Substitutions in a minibinder against a bacterial SET domain-containing protein

The binder covered a surface of this bacterial SET domain-containing protein made up of an exposed strand near the N-terminus, a neighboring hydrophobic patch, and loops rich in charged residues. All structures and changes in binding described here came from computation, and none was measured.

Target sequence: MKKANIQPFFIIRSSSHGLGVFAIKDIKKGHVLFKMTGLIKEAPTRTSVQVGKHKHIEDRLAGFVNHSCHPTARIAKRAKSLISLRDVHKGDEVTFNYNKNEDKLAAPFKCDCCNKTICGRRNRRRQ

Starting binder, 92 residues: MSVRERSLRRLREILRRLNREYGLGLSEEQIERAAQLAYDEIAEWAKEMAAQPNPNFIIENSEPTPEGFIELGTIQYAKDLDRFIEIVLAQD

Co-folded model of the target and the binder:
Amino acid sequence: MKKANIQPFFIIRSSSHGLGVFAIKDIKKGHVLFKMTGLIKEAPTRTSVQVGKHKHIEDRLAGFVNHSCHPTARIAKRAKSLISLRDVHKGDEVTFNYNKNEDKLAAPFKCDCCNKTICGRRNRRRQ
Amino acid sequence: MSVRERSLRRLREILRRLNREYGLGLSEEQIERAAQLAYDEIAEWAKEMAAQPNPNFIIENSEPTPEGFIELGTIQYAKDLDRFIEIVLAQD
Repeated sequence: MKKANIQPFFIIRSSSHGLGVFAIKDIKKGHVLFKMTGLIKEAPTRTSVQVGKHKHIEDRLAGFVNHSCHPTARIAKRAKSLISLRDVHKGDEVTFNYNKNEDKLAAPFKCDCCNKTICGRRNRRRQ
Repeated sequence: MSVRERSLRRLREILRRLNREYGLGLSEEQIERAAQLAYDEIAEWAKEMAAQPNPNFIIENSEPTPEGFIELGTIQYAKDLDRFIEIVLAQD
């Protein structure tokens, strides 16, 4: 095998609260964490990330990225990438705010930190 | 024991627990059908995930193979088996 320049930056790890994505190397604020790939679907699934109107990508890593009301990352939808919102240190969890990114979640839940319902933007709108 | 057998056993365990906790009145045959539906979706998802390029991550105590993703998917779907229960009840 040829020597590869690709070194892993993230780990999918189980915990008492489920699965999550964690950094195993330091990454500075404002950098691309990773680019999402995979099939784009018209409706959300429990593992998809919204990257446009009726465009939901099933990425092998991003599908394990958890919600946070105070996230470490955001979704750059046109670039289909996660971008750090602050310095990410080894051991930090990669998270984004589902309520800011997703129009509608396939599996809504209640956030432990603020007791807010995490359901996406459309389920919170009053017309 | 195969990853399929392990996944189905775990899915059945979870479904039996949900059945008891919420008094759903599911038969063992209905539990088996719901577990199989969930497993089929997990397995299709796992094939899709494993077919993607080798990324810049590792999986703790596993590999990014279809078998590894079935294990991860079984954990993720444990939180959302209600949909499969509803499908089975609608069939009956």

The binder's short strand paired with the target's backbone at F10 and I12. Its second helix and the following loop lay against target residues L39, K41, T47 and E58 to R60, while its third helix covered the target's L19 and F64 and reached R46. Each substitution below was made in the binder, and each variant was built on the running best and compared with it.

Q76→L, in the third helix, was predicted to boost binding. Glutamine and leucine both rested against the target's L19 and F64, but leucine probably suited these nonpolar neighbors better because it had no amide to bury. Binder I59 also gained contact with target I12. This variant became the running best.

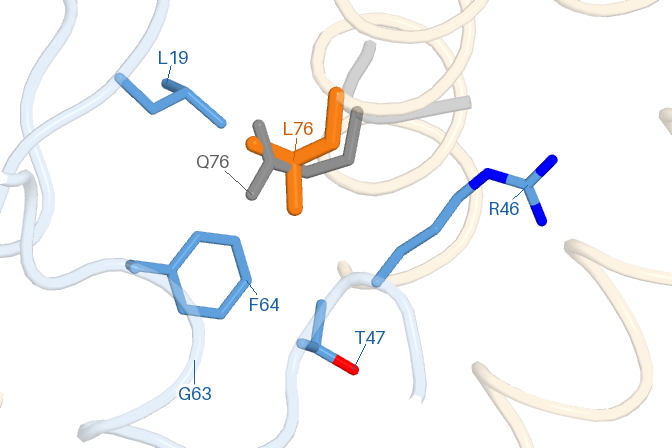
Q76→L near target L19, R46, T47 and F64, with the old side chain gray, the new one orange and the target's residues blue. Here and below, any dashes link polar atoms that lie close in one sampled model; some don't hold up in repeat predictions, and the text doesn't count them.

M49→Q, in the second helix, was predicted to diminish binding sharply. Methionine had lain against target E58 and R60, with its backbone hydrogen-bonded to R60. With glutamine, the binder could not be placed reliably. Despite its charged neighbors, this position may need a nonpolar side chain against their aliphatic portions.

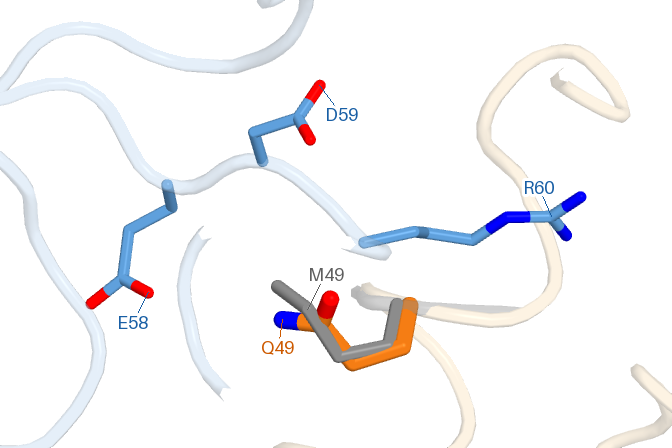
M49→Q beside target E58, D59 and R60.

For M49→K/F69→I/D80→Q, the prediction was a large drop in binding, and no dependable complex emerged. Lysine put a positive charge near target R60, isoleucine replaced a ring that had touched target R60 and F64, and glutamine could not keep D80's salt bridge to target R46. Any of these could have contributed.

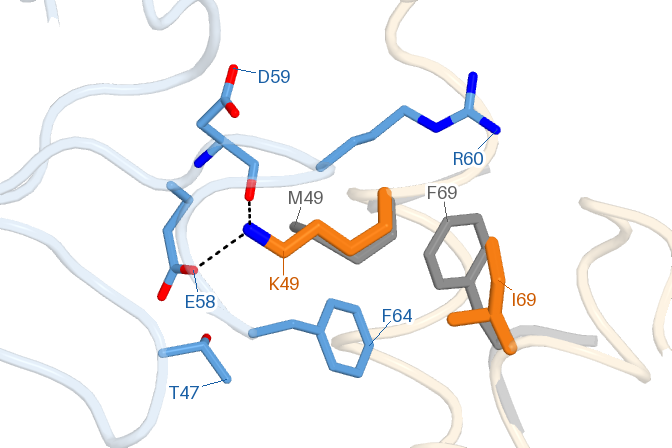
M49→K and F69→I with target T47, E58, R60 and F64.

E60→I/L72→A was also predicted to diminish binding greatly, leaving the binder's position uncertain. Binder E60, just past the strand, had touched target I11 and formed a salt bridge with R13, while binder L72 had contacted target I12, L19 and F64. Both the lost charge and the reduced hydrophobic cover were plausible causes.

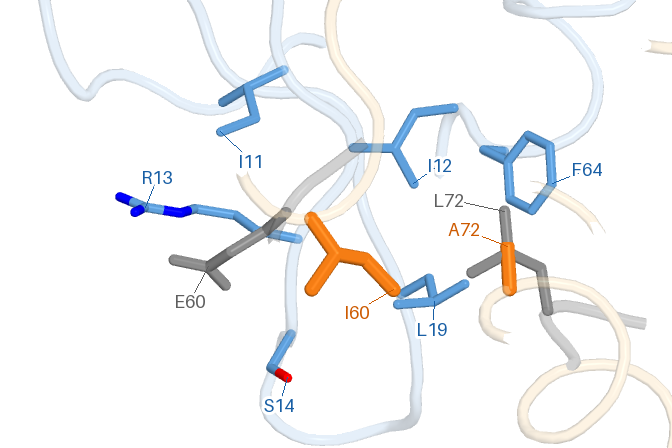
E60→I and L72→A with target I11, I12, R13, L19 and F64.

With E48→D/F57→K, predicted binding fell steeply and no trustworthy arrangement was found. Binder F57, on the strand, had nestled among target F10, I12, R60 and L61, a largely hydrophobic site that would be expected to suit lysine poorly. Aspartate also shortened the side chain that had reached target L39 and K41, so the effects could not be separated.

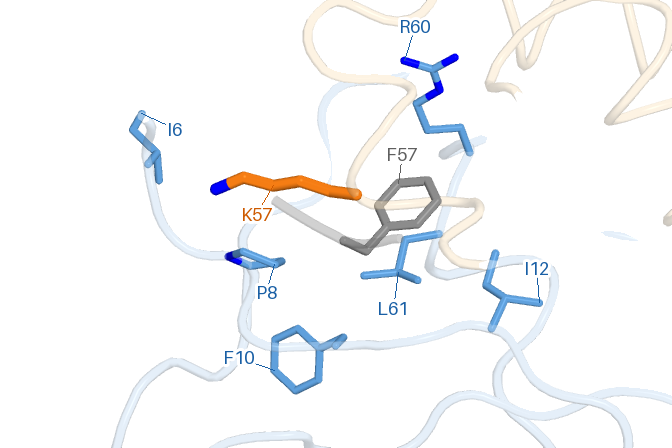
F57→K, laid onto the earlier design's pose, among target F10, I12, R60 and L61.

M49→F was predicted to diminish binding severely, again without a reliable placement. Since phenylalanine is nonpolar, hydrophobicity alone did not seem sufficient here. Its rigid ring may have been too bulky for the space methionine occupied beside target E58 and R60.

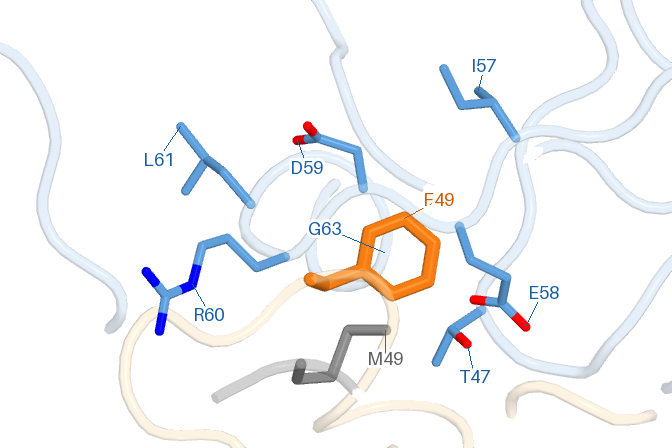
M49→F, laid onto the earlier design's pose, near target E58, D59, R60 and L61.

M49→V/Y77→W was predicted to boost binding. Valine kept the contact and backbone hydrogen bond with target R60 but no longer touched E58. Binder W45 and E48 now met that glutamate, W45 with a hydrogen bond. In the third helix, tryptophan retained tyrosine's contact with target R46 and extended to T47. A compact aliphatic residue may have made room for its neighbors while the larger ring covered more surface, though neither was tested alone. Both were carried forward.

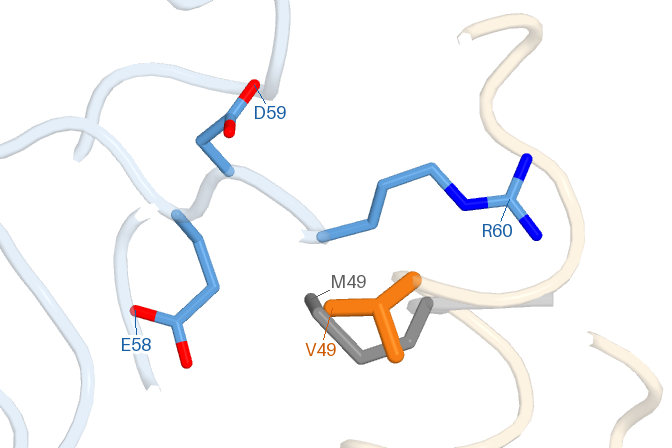
M49→V beside target E58, D59 and R60.

A large loss of predicted binding followed L72→N/K79→R in the third helix. Asparagine made no lasting contact where leucine had covered target L19 and F64. Binder K79 had hydrogen-bonded to the backbone of target H17, whereas R79 bonded through its own backbone to target R46. Binder W45 and E48 also lost target E58. Uncovering the hydrophobic patch was a likely cause, but was not isolated.

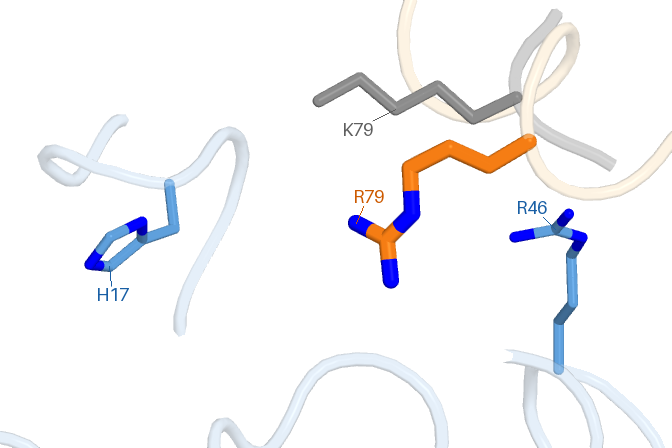
K79→R with target H17 and R46, the old binder laid onto the new pose.

D82→H left predicted binding essentially unchanged. Neither side chain at this third-helix position engaged the target consistently, which probably explained the indifference. The running best kept its aspartate.

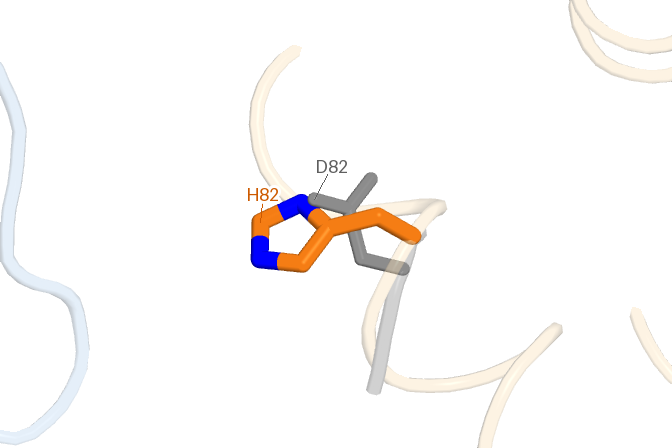
D82→H, with no target residue close enough to be drawn.

L76→D was predicted to diminish binding drastically, and the complex could no longer be modelled with confidence. Leucine had covered target L19 and F64, its backbone hydrogen-bonded to R46. Burying a carboxylate against that patch would probably cost more than burying the original neutral glutamine.

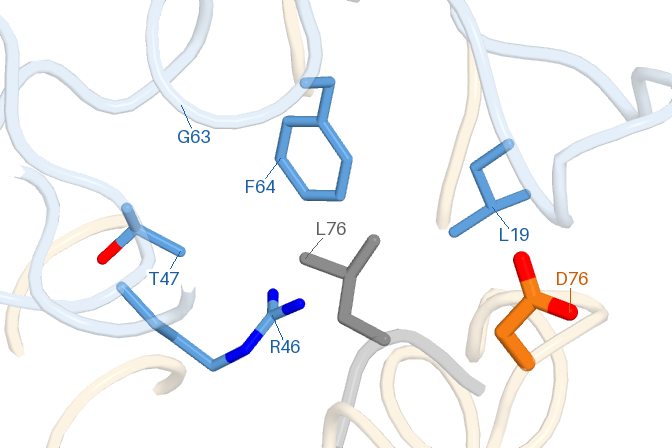
L76→D, laid onto the earlier design's pose, near target L19, R46 and F64.

L76→F brought a steep decline in predicted binding. Phenylalanine kept leucine's contacts and added target T47, but binder I75 lost touch with target G18. The contacts explained little of so large a drop, although the ring may have crowded a site better sized for leucine.

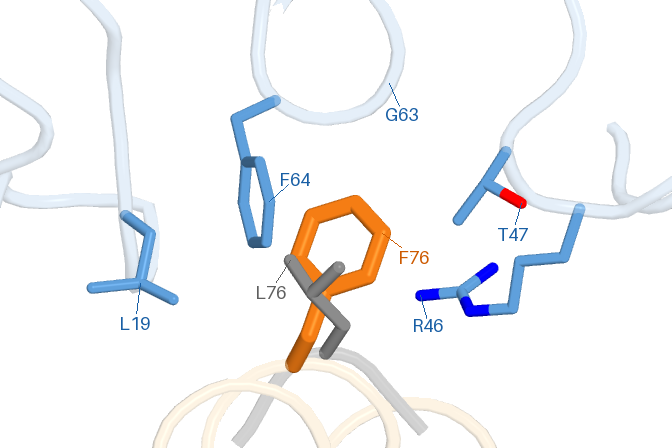
L76→F among target L19, R46, T47 and F64.

E48→M/F69→H/L72→S was predicted to diminish binding heavily and yielded no credible placement. Methionine removed the salt bridge to target K41, histidine put a more polar ring where F69 had met target R60 and F64, and serine replaced the leucine over target L19 and F64. Every replacement of L72 had accompanied a large predicted loss, though always alongside other substitutions.

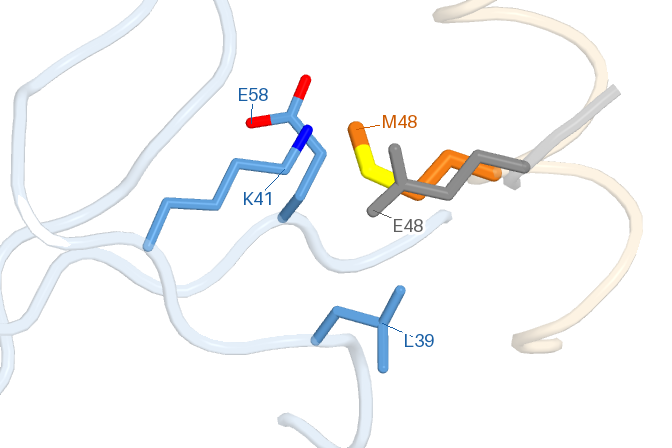
E48→M, laid onto the earlier design's pose, near target L39, K41 and E58.

E48→N/F69→Y/D80→V made no appreciable difference to predicted binding. Asparagine gave up E48's contacts, including the salt bridge to target K41, and valine touched target R46 without a salt bridge. Tyrosine kept the ring contacts and added hydrogen bonding to target R60, including its backbone. Binder W45 no longer lay against target E58, and V49 lost its hydrogen bond to R60. Gains may have offset losses, but neither salt bridge appeared indispensable. The variant was not kept.

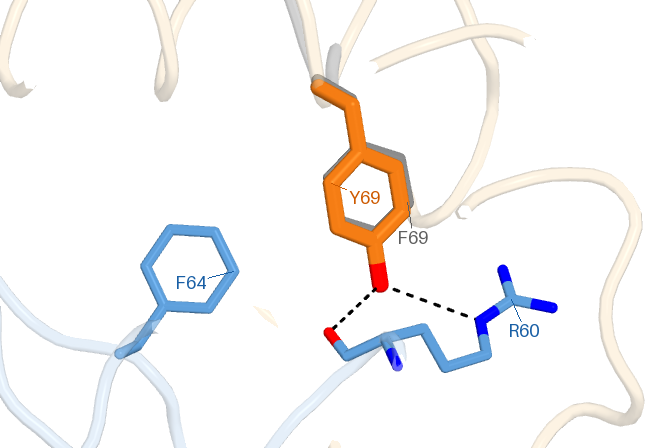
F69→Y beside target R60 and F64.

Q52→A, in the loop after the second helix, was predicted to diminish binding substantially, with no reliable complex. Glutamine had fitted against target G38, D59 and R60 and hydrogen-bonded to the backbone of E58 and R60. Alanine has neither that reach nor an amide, suggesting that this side chain anchored the loop.

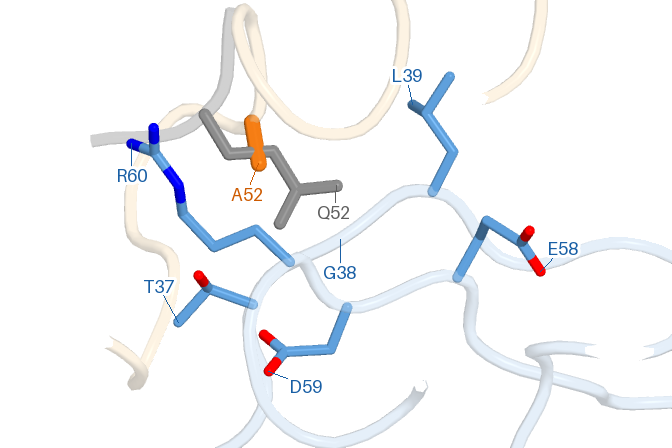
Q52→A, laid onto the earlier design's pose, near target G38, E58, D59 and R60.

Predicted binding held about steady with E60→D/D82→H. The shorter aspartate lost the salt bridge to target R13 but still touched I11 and R13 and kept the backbone pairing with I12. H82 again made no persistent contact. This salt bridge also seemed dispensable, and the running best remained as it was.

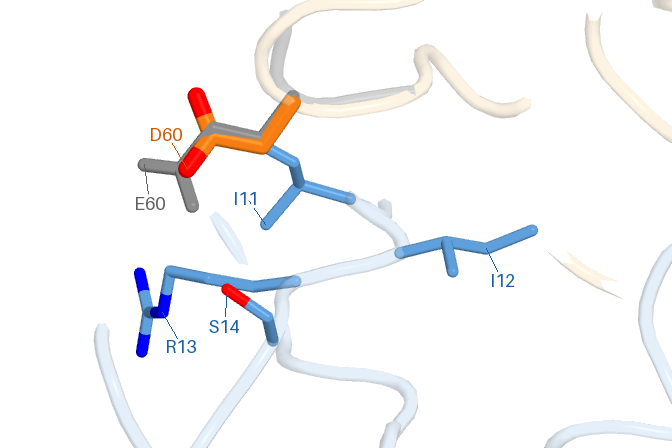
E60→D along target I11, I12, R13 and S14.

P53→S/E60→D/D82→H was predicted to boost binding. D60 and H82 behaved as before, so comparison with the preceding variant pointed to serine, at least in this combination. Proline had only grazed target T37 and R60, and serine just brushed R60, so the contacts did not explain the gain. Removing proline may have let the loop beside Q52 settle more comfortably. All three substitutions were kept.

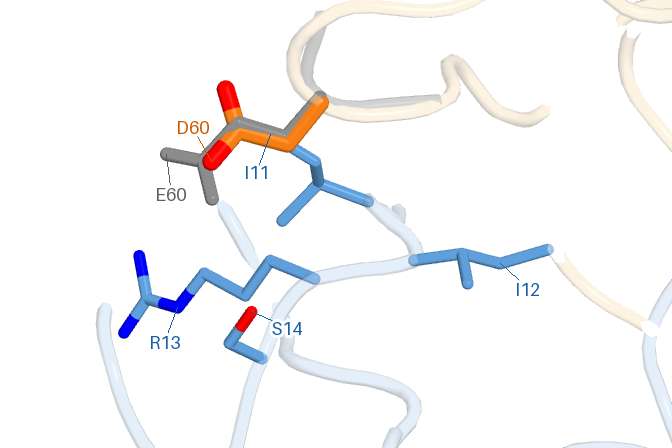
E60→D beside target I11, I12, R13 and S14.

The best design overall carried M49→V/P53→S/E60→D/Q76→L/Y77→W/D82→H. It was predicted to bind far better than the starting design, and its interface was modelled with confidence.

Final binder: MSVRERSLRRLREILRRLNREYGLGLSEEQIERAAQLAYDEIAEWAKEVAAQSNPNFIIDNSEPTPEGFIELGTILWAKDLHRFIEIVLAQD

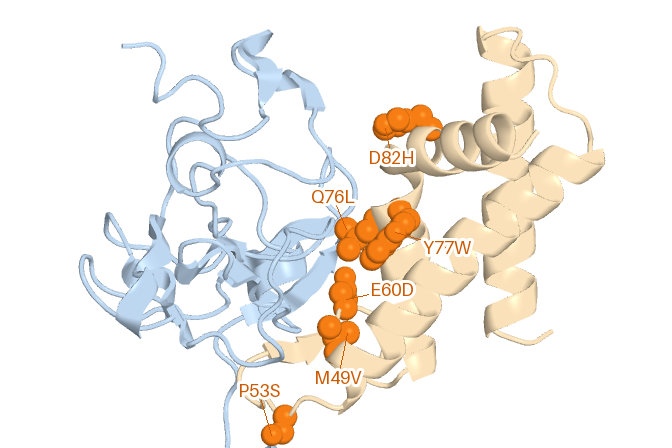
The whole final complex, with the target pale blue, the binder pale orange and the side chains that differ from the start as orange spheres.

Against this target, the predictions favored well-fitted nonpolar cover over L19 and F64. Leucine served best at binder position 76, where aspartate and phenylalanine both fared badly. Variants with combined substitutions also supported keeping binder L72, phenylalanine or tyrosine at 69, and F57 on the strand, whose pairing with target F10 and I12 through binder I58 and position 60 persisted in the final design.

Along target E58 to R60, the predictions favored the hydrogen-bonding amide of binder Q52, serine over proline at 53, and an aliphatic residue at 49, with valine doing well together with W77 over target R46 and T47. The salt bridges from binder positions 48, 60 and 80 appeared negotiable, and position 82 mattered little. The changes to avoid were polar or aromatic side chains at 49, truncation of Q52, and charge or excess bulk against the hydrophobic patch.